The target was a DUF4166 domain-containing protein from Streptomycetaceae, and the sequence used may represent a single domain of it. The site considered here was a surface of β-strands, adjoining loops and helical segments, with a mixture of aromatic, aliphatic and charged side chains.

Target sequence: MRNKDIEDSKVVGRLAEALSSGALVRVHRSAIPGADRLDGFVVGTSAAWTLIALCSDVQLDGWAAVRTADVTKVGWRGGTDCLTVRALRRRGRWPARAPEPGLVLDGLADLAEGASRAFGLVSLHVERDAPDACWIGEVAAVRPKSLRLREVDTEARWYPQLSKFPFEDVTRVGFGGRYERTLLEFAGPYR

The binder was a nanobody (VHH) of 124 residues, with three binding loops, CDR1 to CDR3.

Starting sequence: QVQLQQSGGGLVQAGGSLRLSCAASGRTYGTPAMGWFRQAPGKEREFVGGINGADGSTTYADSVRGRFTISRDDAKATVYLQMNSLKPEDTAVYYCATRLGTYSKKTGTSALIWGQGTQVTVSS

Co-folded model of the target and the binder:
Amino acid sequence: MRNKDIEDSKVVGRLAEALSSGALVRVHRSAIPGADRLDGFVVGTSAAWTLIALCSDVQLDGWAAVRTADVTKVGWRGGTDCLTVRALRRRGRWPARAPEPGLVLDGLADLAEGASRAFGLVSLHVERDAPDACWIGEVAAVRPKSLRLREVDTEARWYPQLSKFPFEDVTRVGFGGRYERTLLEFAGPYR
Amino acid sequence: QVQLQQSGGGLVQAGGSLRLSCAASGRTYGTPAMGWFRQAPGKEREFVGGINGADGSTTYADSVRGRFTISRDDAKATVYLQMNSLKPEDTAVYYCATRLGTYSKKTGTSALIWGQGTQVTVSS
Repeated sequence: MRNKDIEDSKVVGRLAEALSSGALVRVHRSAIPGADRLDGFVVGTSAAWTLIALCSDVQLDGWAAVRTADVTKVGWRGGTDCLTVRALRRRGRWPARAPEPGLVLDGLADLAEGASRAFGLVSLHVERDAPDACWIGEVAAVRPKSLRLREVDTEARWYPQLSKFPFEDVTRVGFGGRYERTLLEFAGPYR
Repeated sequence: QVQLQQSGGGLVQAGGSLRLSCAASGRTYGTPAMGWFRQAPGKEREFVGGINGADGSTTYADSVRGRFTISRDDAKATVYLQMNSLKPEDTAVYYCATRLGTYSKKTGTSALIWGQGTQVTVSS
């Protein structure tokens, strides 16, 4: 058994613990230079993708899905008794929940299409190439090895052309947050 | 990663014209906006003009409006700056830039990728 297999097994176990307990965690993907650490609650996991209800400034703010294989550490950030959890519990927002309807986490195509259908806009990240950037839009098509995204810009204007995102390049999918909801509110549906 | 290769430039008499080119290569995602900037010796880099990725609309700094025109050729992944009625005050190193993405949650804008710069010199 290689050391990597032991480390991967420990991470999978930590993700399962986070999911069952509702604990506040920080998810690390340290093999991707410059990738953000993600604070929040694990609300779903599969062999392929792990879904996190993001939390910042003592507030839930949408979800991020990251590749499970990219997770290198799950840090316990106060667990189930910290201020953030106590505040969310008082507000009726703890434990954090997966989106409804539930998303299929087995592959990027179903995940991204499902998130776009449920929330309108998704944020795609290609963090190995551009760790500080994302592209926001609706999933307009799925091809055998890529997604086609119809983007909105920061002024909530739709791009008429579709962008191509090879599946293998996408490291994170965001959706349902305040920024995505605001962009959709002002852009309206694509026509 | 995206790289920007600039070409064009040189020495020209006042009233003359030049066309600068900025060709993108490497992996690209999305439909990036492209911008032109310039920096004269001893001065800060200033915006010259840009082309919006979404609708192709252009904007220009007041100092070049009516004299400079930005266009693009999507098949060649190239953006052009046509500079007409050049003045000695237009002498600068000209840079093209693009954004890697549409948004960063931490900064509100994405990082810029810069071309290598092209000297434009306008003699009187």

Residues are numbered sequentially along each chain, not by an antibody scheme. All structures and binding effects described here were computed, and none were measured. Each variant made one change to the parent sequence, meaning the best design up to that point. The starting design could not be placed on the target with confidence.

## Variant 1: Y29→L

The Y29→L variant's predicted binding paralleled that of the parent sequence. The change replaced an aromatic side chain in CDR1 with a smaller, aliphatic one. Neither design had a dependable pose, so the tie said little about what this position needed, and Y29 stayed.

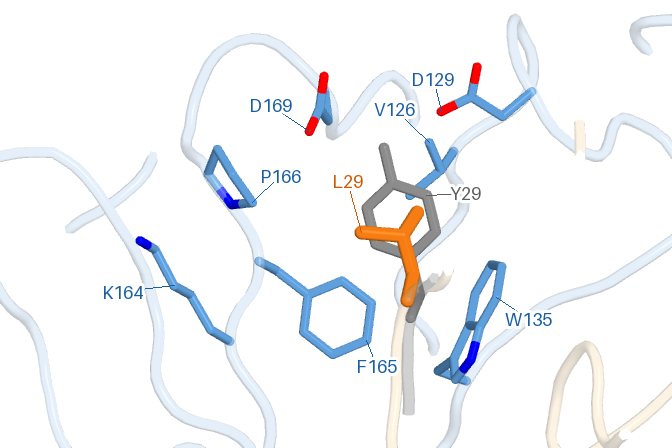
Y29→L with target residues including V126, W135 and F165, showing the old side chain in gray, the new one in orange and the target's residues in blue. Each close-up shows one of several predicted models, with close polar atoms joined by dashes; the text goes by what most predictions agree on, which may be fewer bonds.

## Variant 2: G30→P

The predicted effect of G30→P on binding, judged against the parent sequence, was a reduction. Proline restricts the backbone where glycine leaves it freest, which may have denied CDR1 a useful shape. With both poses uncertain, no contact could account for the result. G30 was retained.

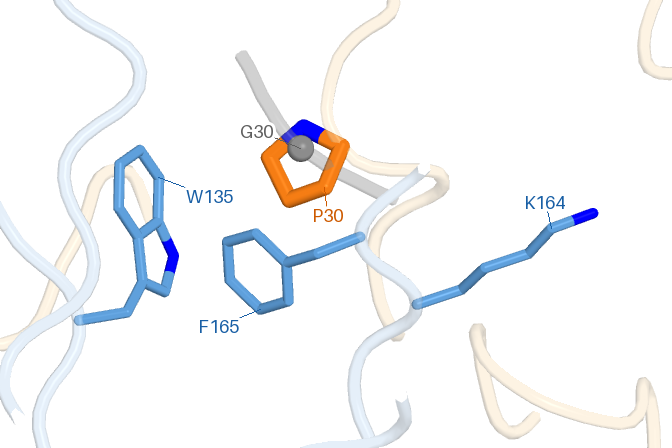
G30→P with target W135, K164 and F165, the old binder laid onto the new pose.

## Variant 3: T31→S

With T31→S, the binder was expected to hold about as tightly as the parent sequence. This CDR1 change removed a methyl group and preserved the hydroxyl. The binder's placement remained unresolved, and the change was not carried forward.

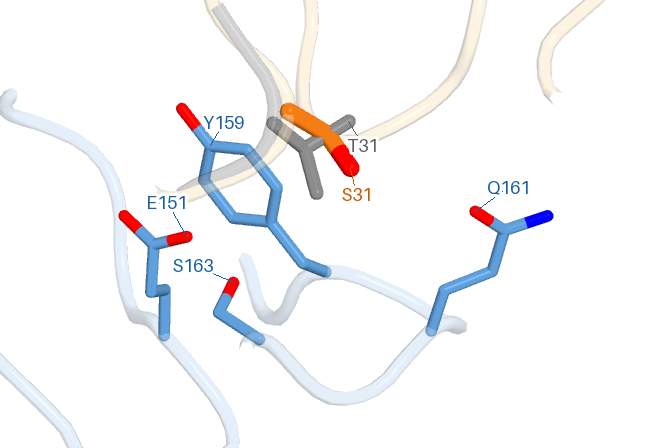
T31→S with target E151, Y159, Q161 and S163.

## Variant 4: A54→G

The A54→G variant matched the parent sequence in predicted binding. Removing alanine's methyl group would give CDR2 more freedom, but no reliable pose emerged in which to judge its contacts. A54 remained.

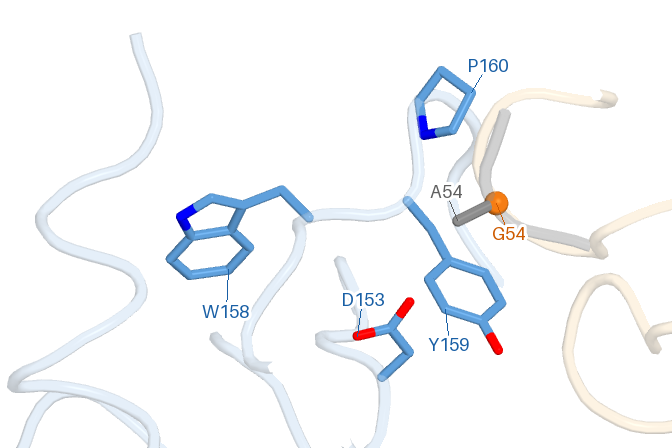
A54→G with target D153, W158, Y159 and P160.

## Variant 5: L100→W

The computed effect of L100→W was a large improvement in binding over the parent sequence. A confident pose now appeared, with the new CDR3 tryptophan resting against target A130 and W135. An indole offers a broader, more rigid surface than leucine, and it probably gave the loop a definite seat on this nonpolar patch. The variant became the parent sequence.

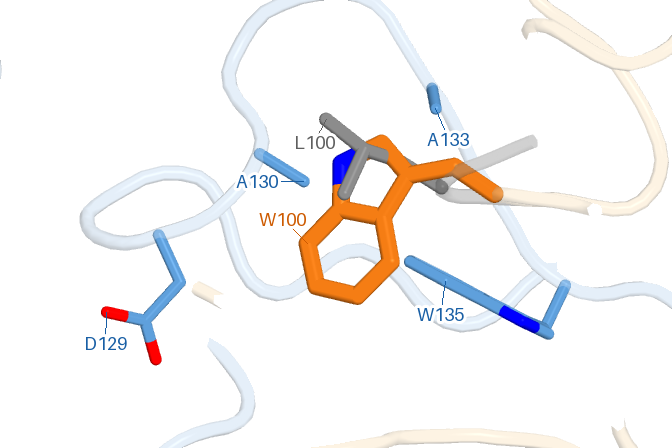
L100→W with target D129, A130, A133 and W135.

## Variant 6: S110→T

With S110→T, the binder was predicted to be far tighter than the parent sequence. Both serine and threonine only grazed target T154, so direct contact did not explain the gain. Elsewhere in CDR3, W100 gained packing against target D129 and T102 formed a hydrogen bond to the backbone of target V152, while Y103 lost its packing on target C134.

Threonine's β-branch limits backbone motion and may have settled the loop into a better register. The change was kept alongside W100.

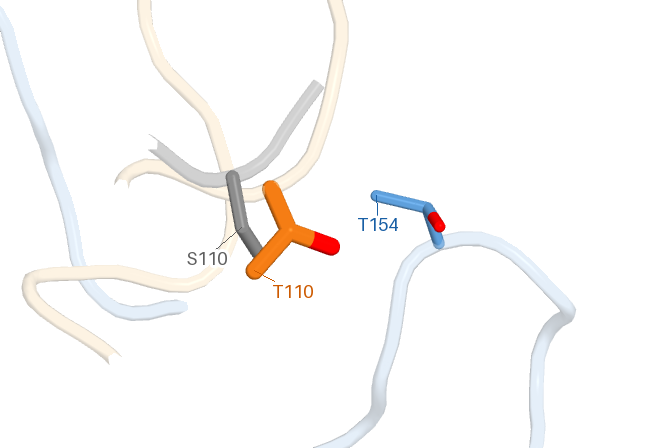
S110→T with target T154.

## Variant 7: T31→I

The T31→I variant outperformed the parent sequence in predicted binding. In CDR1, T31 had packed against target Y159 and hydrogen-bonded to target E151 through both backbone and side chain. Isoleucine preserved the backbone bond and spread its packing over target E151, Y159, Q161 and S163.

The hydroxyl's bond was lost, as was one from binder R99 to target Y159, but the fuller fit apparently outweighed them. Even polar side chains have carbon surfaces on which a hydrophobic group can rest. I31 joined W100 and T110 in the parent sequence.

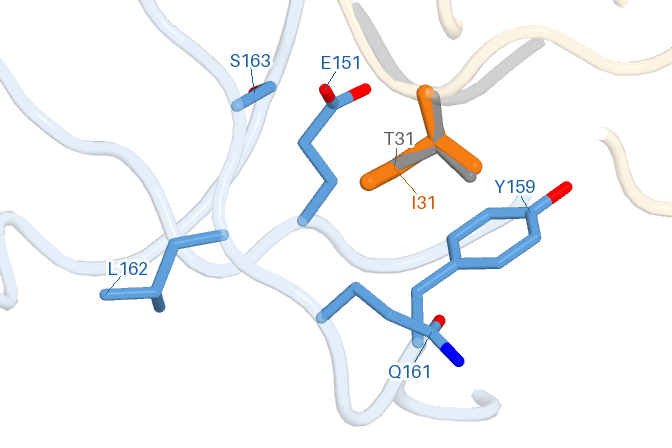
T31→I with target E151, Y159, Q161 and S163.

## Variant 8: Y103→W

The predicted effect of Y103→W, relative to the parent sequence, was neutral. Tyrosine at this CDR3 position made a backbone-to-backbone hydrogen bond with target C134 and packed against target Y179. Tryptophan did the same and added packing on C134, to no evident benefit. The main chain seemed to matter more than side-chain size, and Y103 was retained.

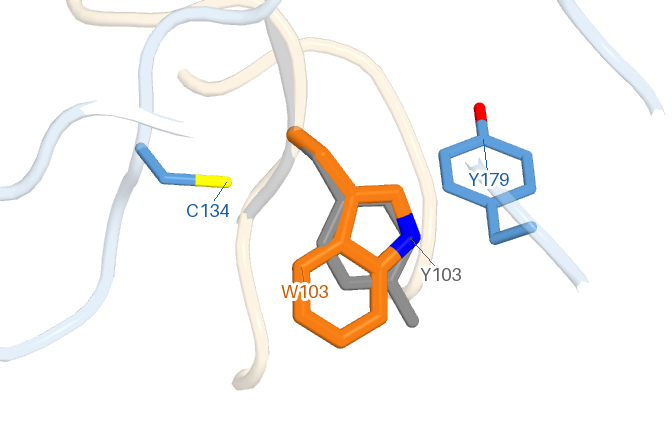
Y103→W with target C134 and Y179.

## Variant 9: R99→K

With R99→K, modelled binding was on a par with the parent sequence. Lysine preserved the salt bridge from CDR3 to target E151 but lacked arginine's packing on target Y159, and binder I31 lost its packing on target S163. The tie suggested that the positive charge was the useful feature, although no uncharged residue was tried. R99 stayed.

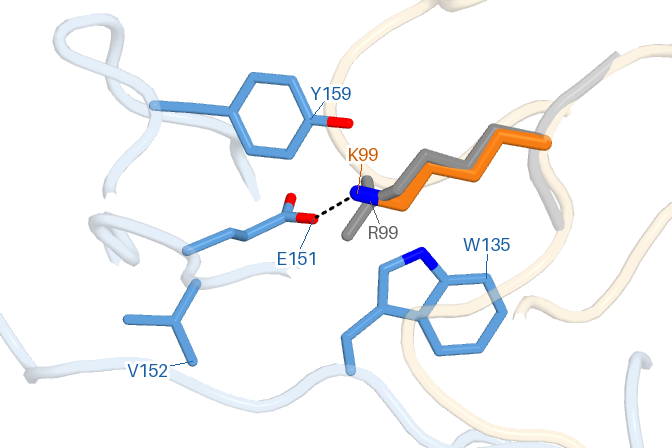
R99→K with target W135, E151, V152 and Y159.

## Variant 10: G101→N

The G101→N variant fell far below the parent sequence in predicted binding. G101 lay in CDR3, in light contact with target C134 and W135, and with asparagine there the binder could no longer be confidently placed. Glycine probably allowed a close approach to the target strand, or a backbone conformation that other residues adopt poorly. The change was discarded.

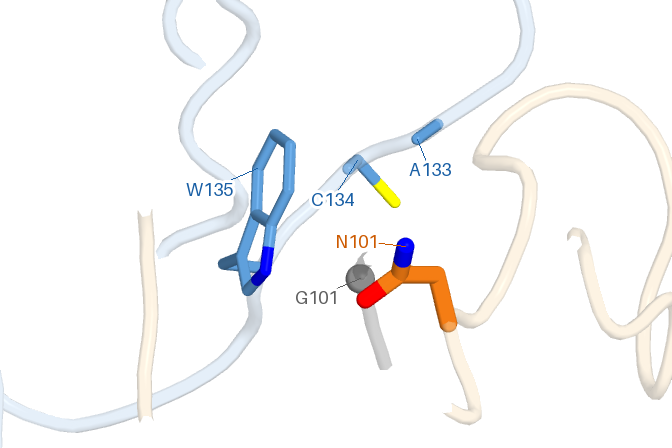
G101→N with target A133, C134 and W135.

## Variant 11: I31→S

The computed effect of I31→S was a large reduction in binding against the parent sequence. Serine only brushed target E151, Y159, Q161 and S163, where isoleucine had packed, and the backbone hydrogen bond to E151 disappeared. A new bond from binder T102 to E151 did not compensate.

Serine was probably too small to fill this space. Its earlier tie with threonine had come before there was a dependable interface to disturb. I31 was kept.

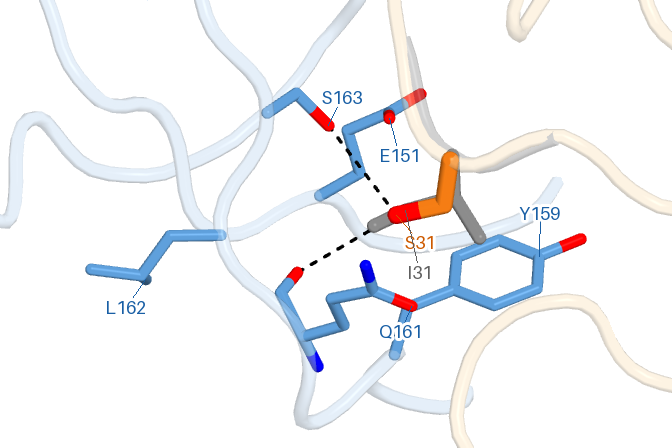
I31→S with target E151, Y159, Q161 and S163.

## Variant 12: G30→Q

With G30→Q, the binder was predicted to be looser than the parent sequence. G30 had lightly touched target W135, E151 and S163 to F165. Glutamine hydrogen-bonded to W135 and packed on S163. Binder Y29 gained a backbone bond with target K164 and packing on P166, and binder T102 bonded to target E151.

However, binder I31 lost its backbone bond to E151 and its packing on E151 and Y159. Making room for a side chain apparently shifted CDR1 at its neighbor's expense. As with proline, glycine was preferred and stayed.

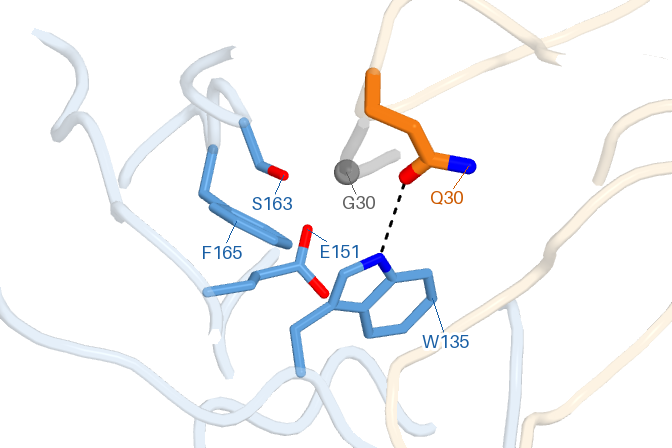
G30→Q with target W135, E151, S163 and F165.

## Variant 13: G101→T

The G101→T variant's predicted binding was far poorer than that of the parent sequence. As with asparagine, the glancing contacts with target C134 and W135 gave way to an uncertain pose. The shared result for differently shaped side chains supported a need for glycine's small size or flexibility, and G101 remained.

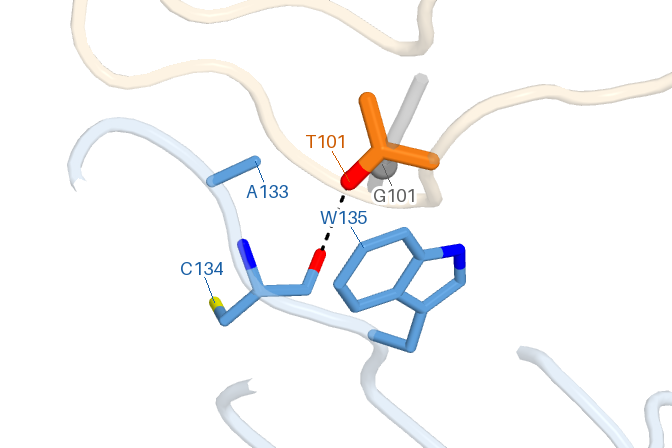
G101→T with target A133, C134 and W135.

## Variant 14: Y29→K

The predicted effect of Y29→K, judged against the parent sequence, was a large reduction in binding. Binder Y29 had packed against target V126, D129, W135, F165 and D169, and hydrogen-bonded to the aspartates. Lysine formed a salt bridge with D169 but packed only on W135, and binder W100 lost its packing on target D129.

A complementary charge on a thin, flexible chain seemed a poor substitute for a ring that filled the site. The change was rejected.

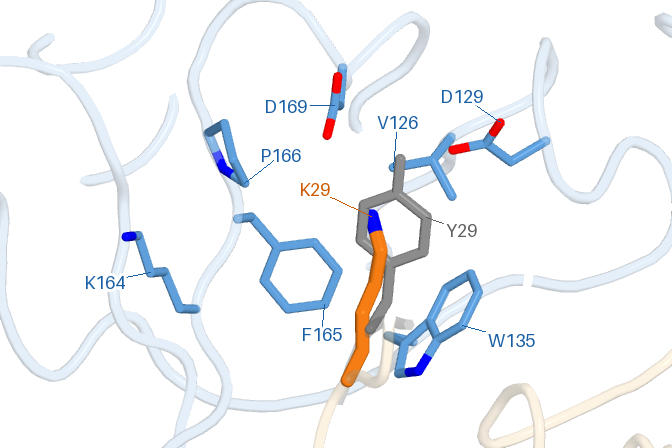
Y29→K with target V126, D129, W135, F165 and D169.

## Variant 15: T102→L

With T102→L, the binder was expected to be far looser than the parent sequence. In CDR3, T102 had packed on target W135, I136 and D153 and hydrogen-bonded to the backbones of I136 and V152. Leucine kept only the main-chain bond with target C134 and packed instead on C134 and Y179.

Binder I31, Y103 and K105 lost packing on target E151, Y179 and D36 respectively, while binder R27 gained a salt bridge with target E168 and packing on D169. Leucine, larger and lacking a hydroxyl, probably could neither fit threonine's niche nor satisfy its backbone groups. T102 was retained.

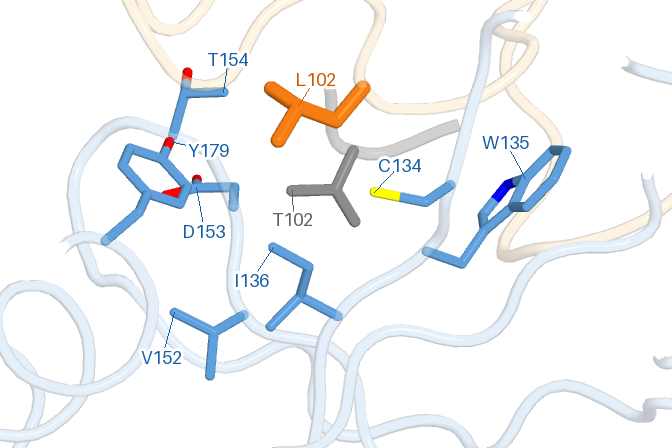
T102→L with target C134, W135, I136, V152, D153 and Y179.

## Variant 16: Y103→K

The Y103→K variant paralleled the parent sequence in predicted binding. Lysine kept both the backbone bond with target C134 and the packing on target Y179, although binder I31 lost its packing on target E151. With tyrosine, tryptophan and lysine all comparable, the position appeared to need its backbone pairing but no ring. Y103 stayed.

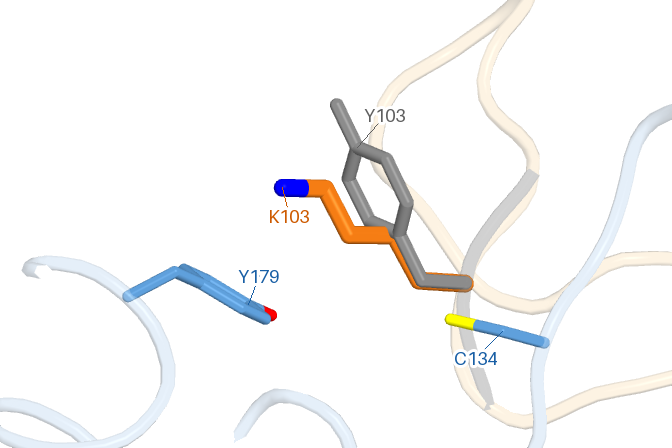
Y103→K with target C134 and Y179.

## Variant 17: Y29→N

The computed effect of Y29→N was a large loss of binding relative to the parent sequence. Asparagine made a backbone bond with target K164 but, of tyrosine's packing partners, kept only F165. Binder I31 lost its backbone bond to target E151 and its packing on E151 and Y159.

Binder R27 gained a salt bridge with target D129 and packing on D169, and binder T102 bonded to target E151, without making up the deficit. The small amide apparently left the site underfilled and let CDR1 shift. The change was dropped.

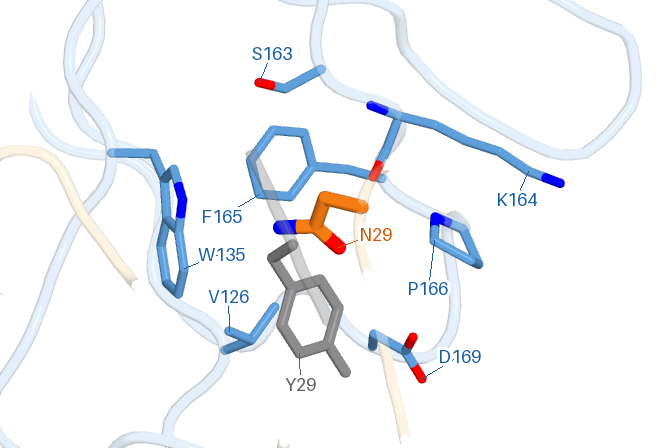
Y29→N with target V126, W135, K164, F165 and D169.

## Variant 18: Y29→F

With Y29→F, predicted binding was level with the parent sequence. Phenylalanine reproduced the packing on target V126, D129, W135, F165 and D169 without the hydrogen bonds to the aspartates. This pointed to the ring as the main contributor, although a new salt bridge from binder R27 to target D129 may have offset the missing hydroxyl. Y29 was retained.

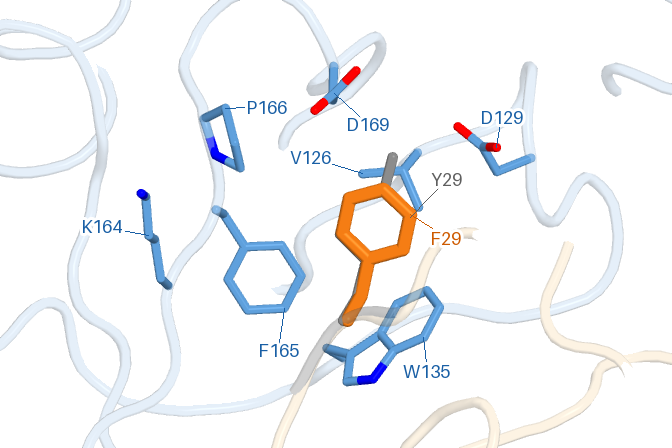
Y29→F with target V126, D129, W135, F165 and D169.

## The resulting design

The best design overall carried T31→I/L100→W/S110→T. It had a confidently modelled interface and was predicted to bind far better than the starting design.

Final sequence: QVQLQQSGGGLVQAGGSLRLSCAASGRTYGIPAMGWFRQAPGKEREFVGGINGADGSTTYADSVRGRFTISRDDAKATVYLQMNSLKPEDTAVYYCATRWGTYSKKTGTTALIWGQGTQVTVSS

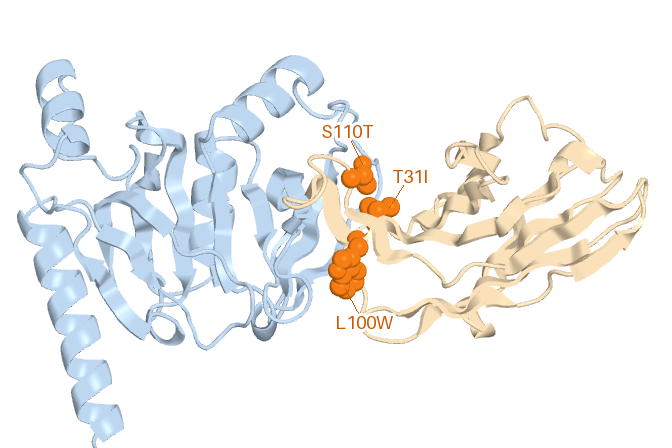
The whole final complex, with the target in pale blue, the binder in pale orange and the side chains that differ from the start as orange spheres.

The predictions favored a binder that gathered CDR1 and CDR3 around target W135. They called for an aromatic ring at binder position 29, either tyrosine or phenylalanine, and tryptophan at 100. Leucine at 29 was tried only before a pose emerged, so its fit remained unknown. Position 31 did best with isoleucine's branched hydrophobic bulk against target E151 and Y159. Position 102 favored threonine, compact and able to hydrogen-bond to the target backbone, and threonine at 110 seemed to help indirectly.

Binder position 103 paired with the backbone of target C134 and tolerated varied large side chains, while either arginine or lysine at 99 served opposite target E151. Around this core, binder R27 formed a salt bridge with target D169, K105 with D36 and D132, and K106 with D132, though their contributions went untested. In CDR2, A54 and D55 contacted target Q161.

The predictions argued against replacing the binder's glycines at 30 and 101, putting lysine or asparagine at 29, shrinking 31 to serine, or placing leucine at 102. New hydrogen bonds and salt bridges did not rescue predicted binding when they came at the cost of close packing against this target.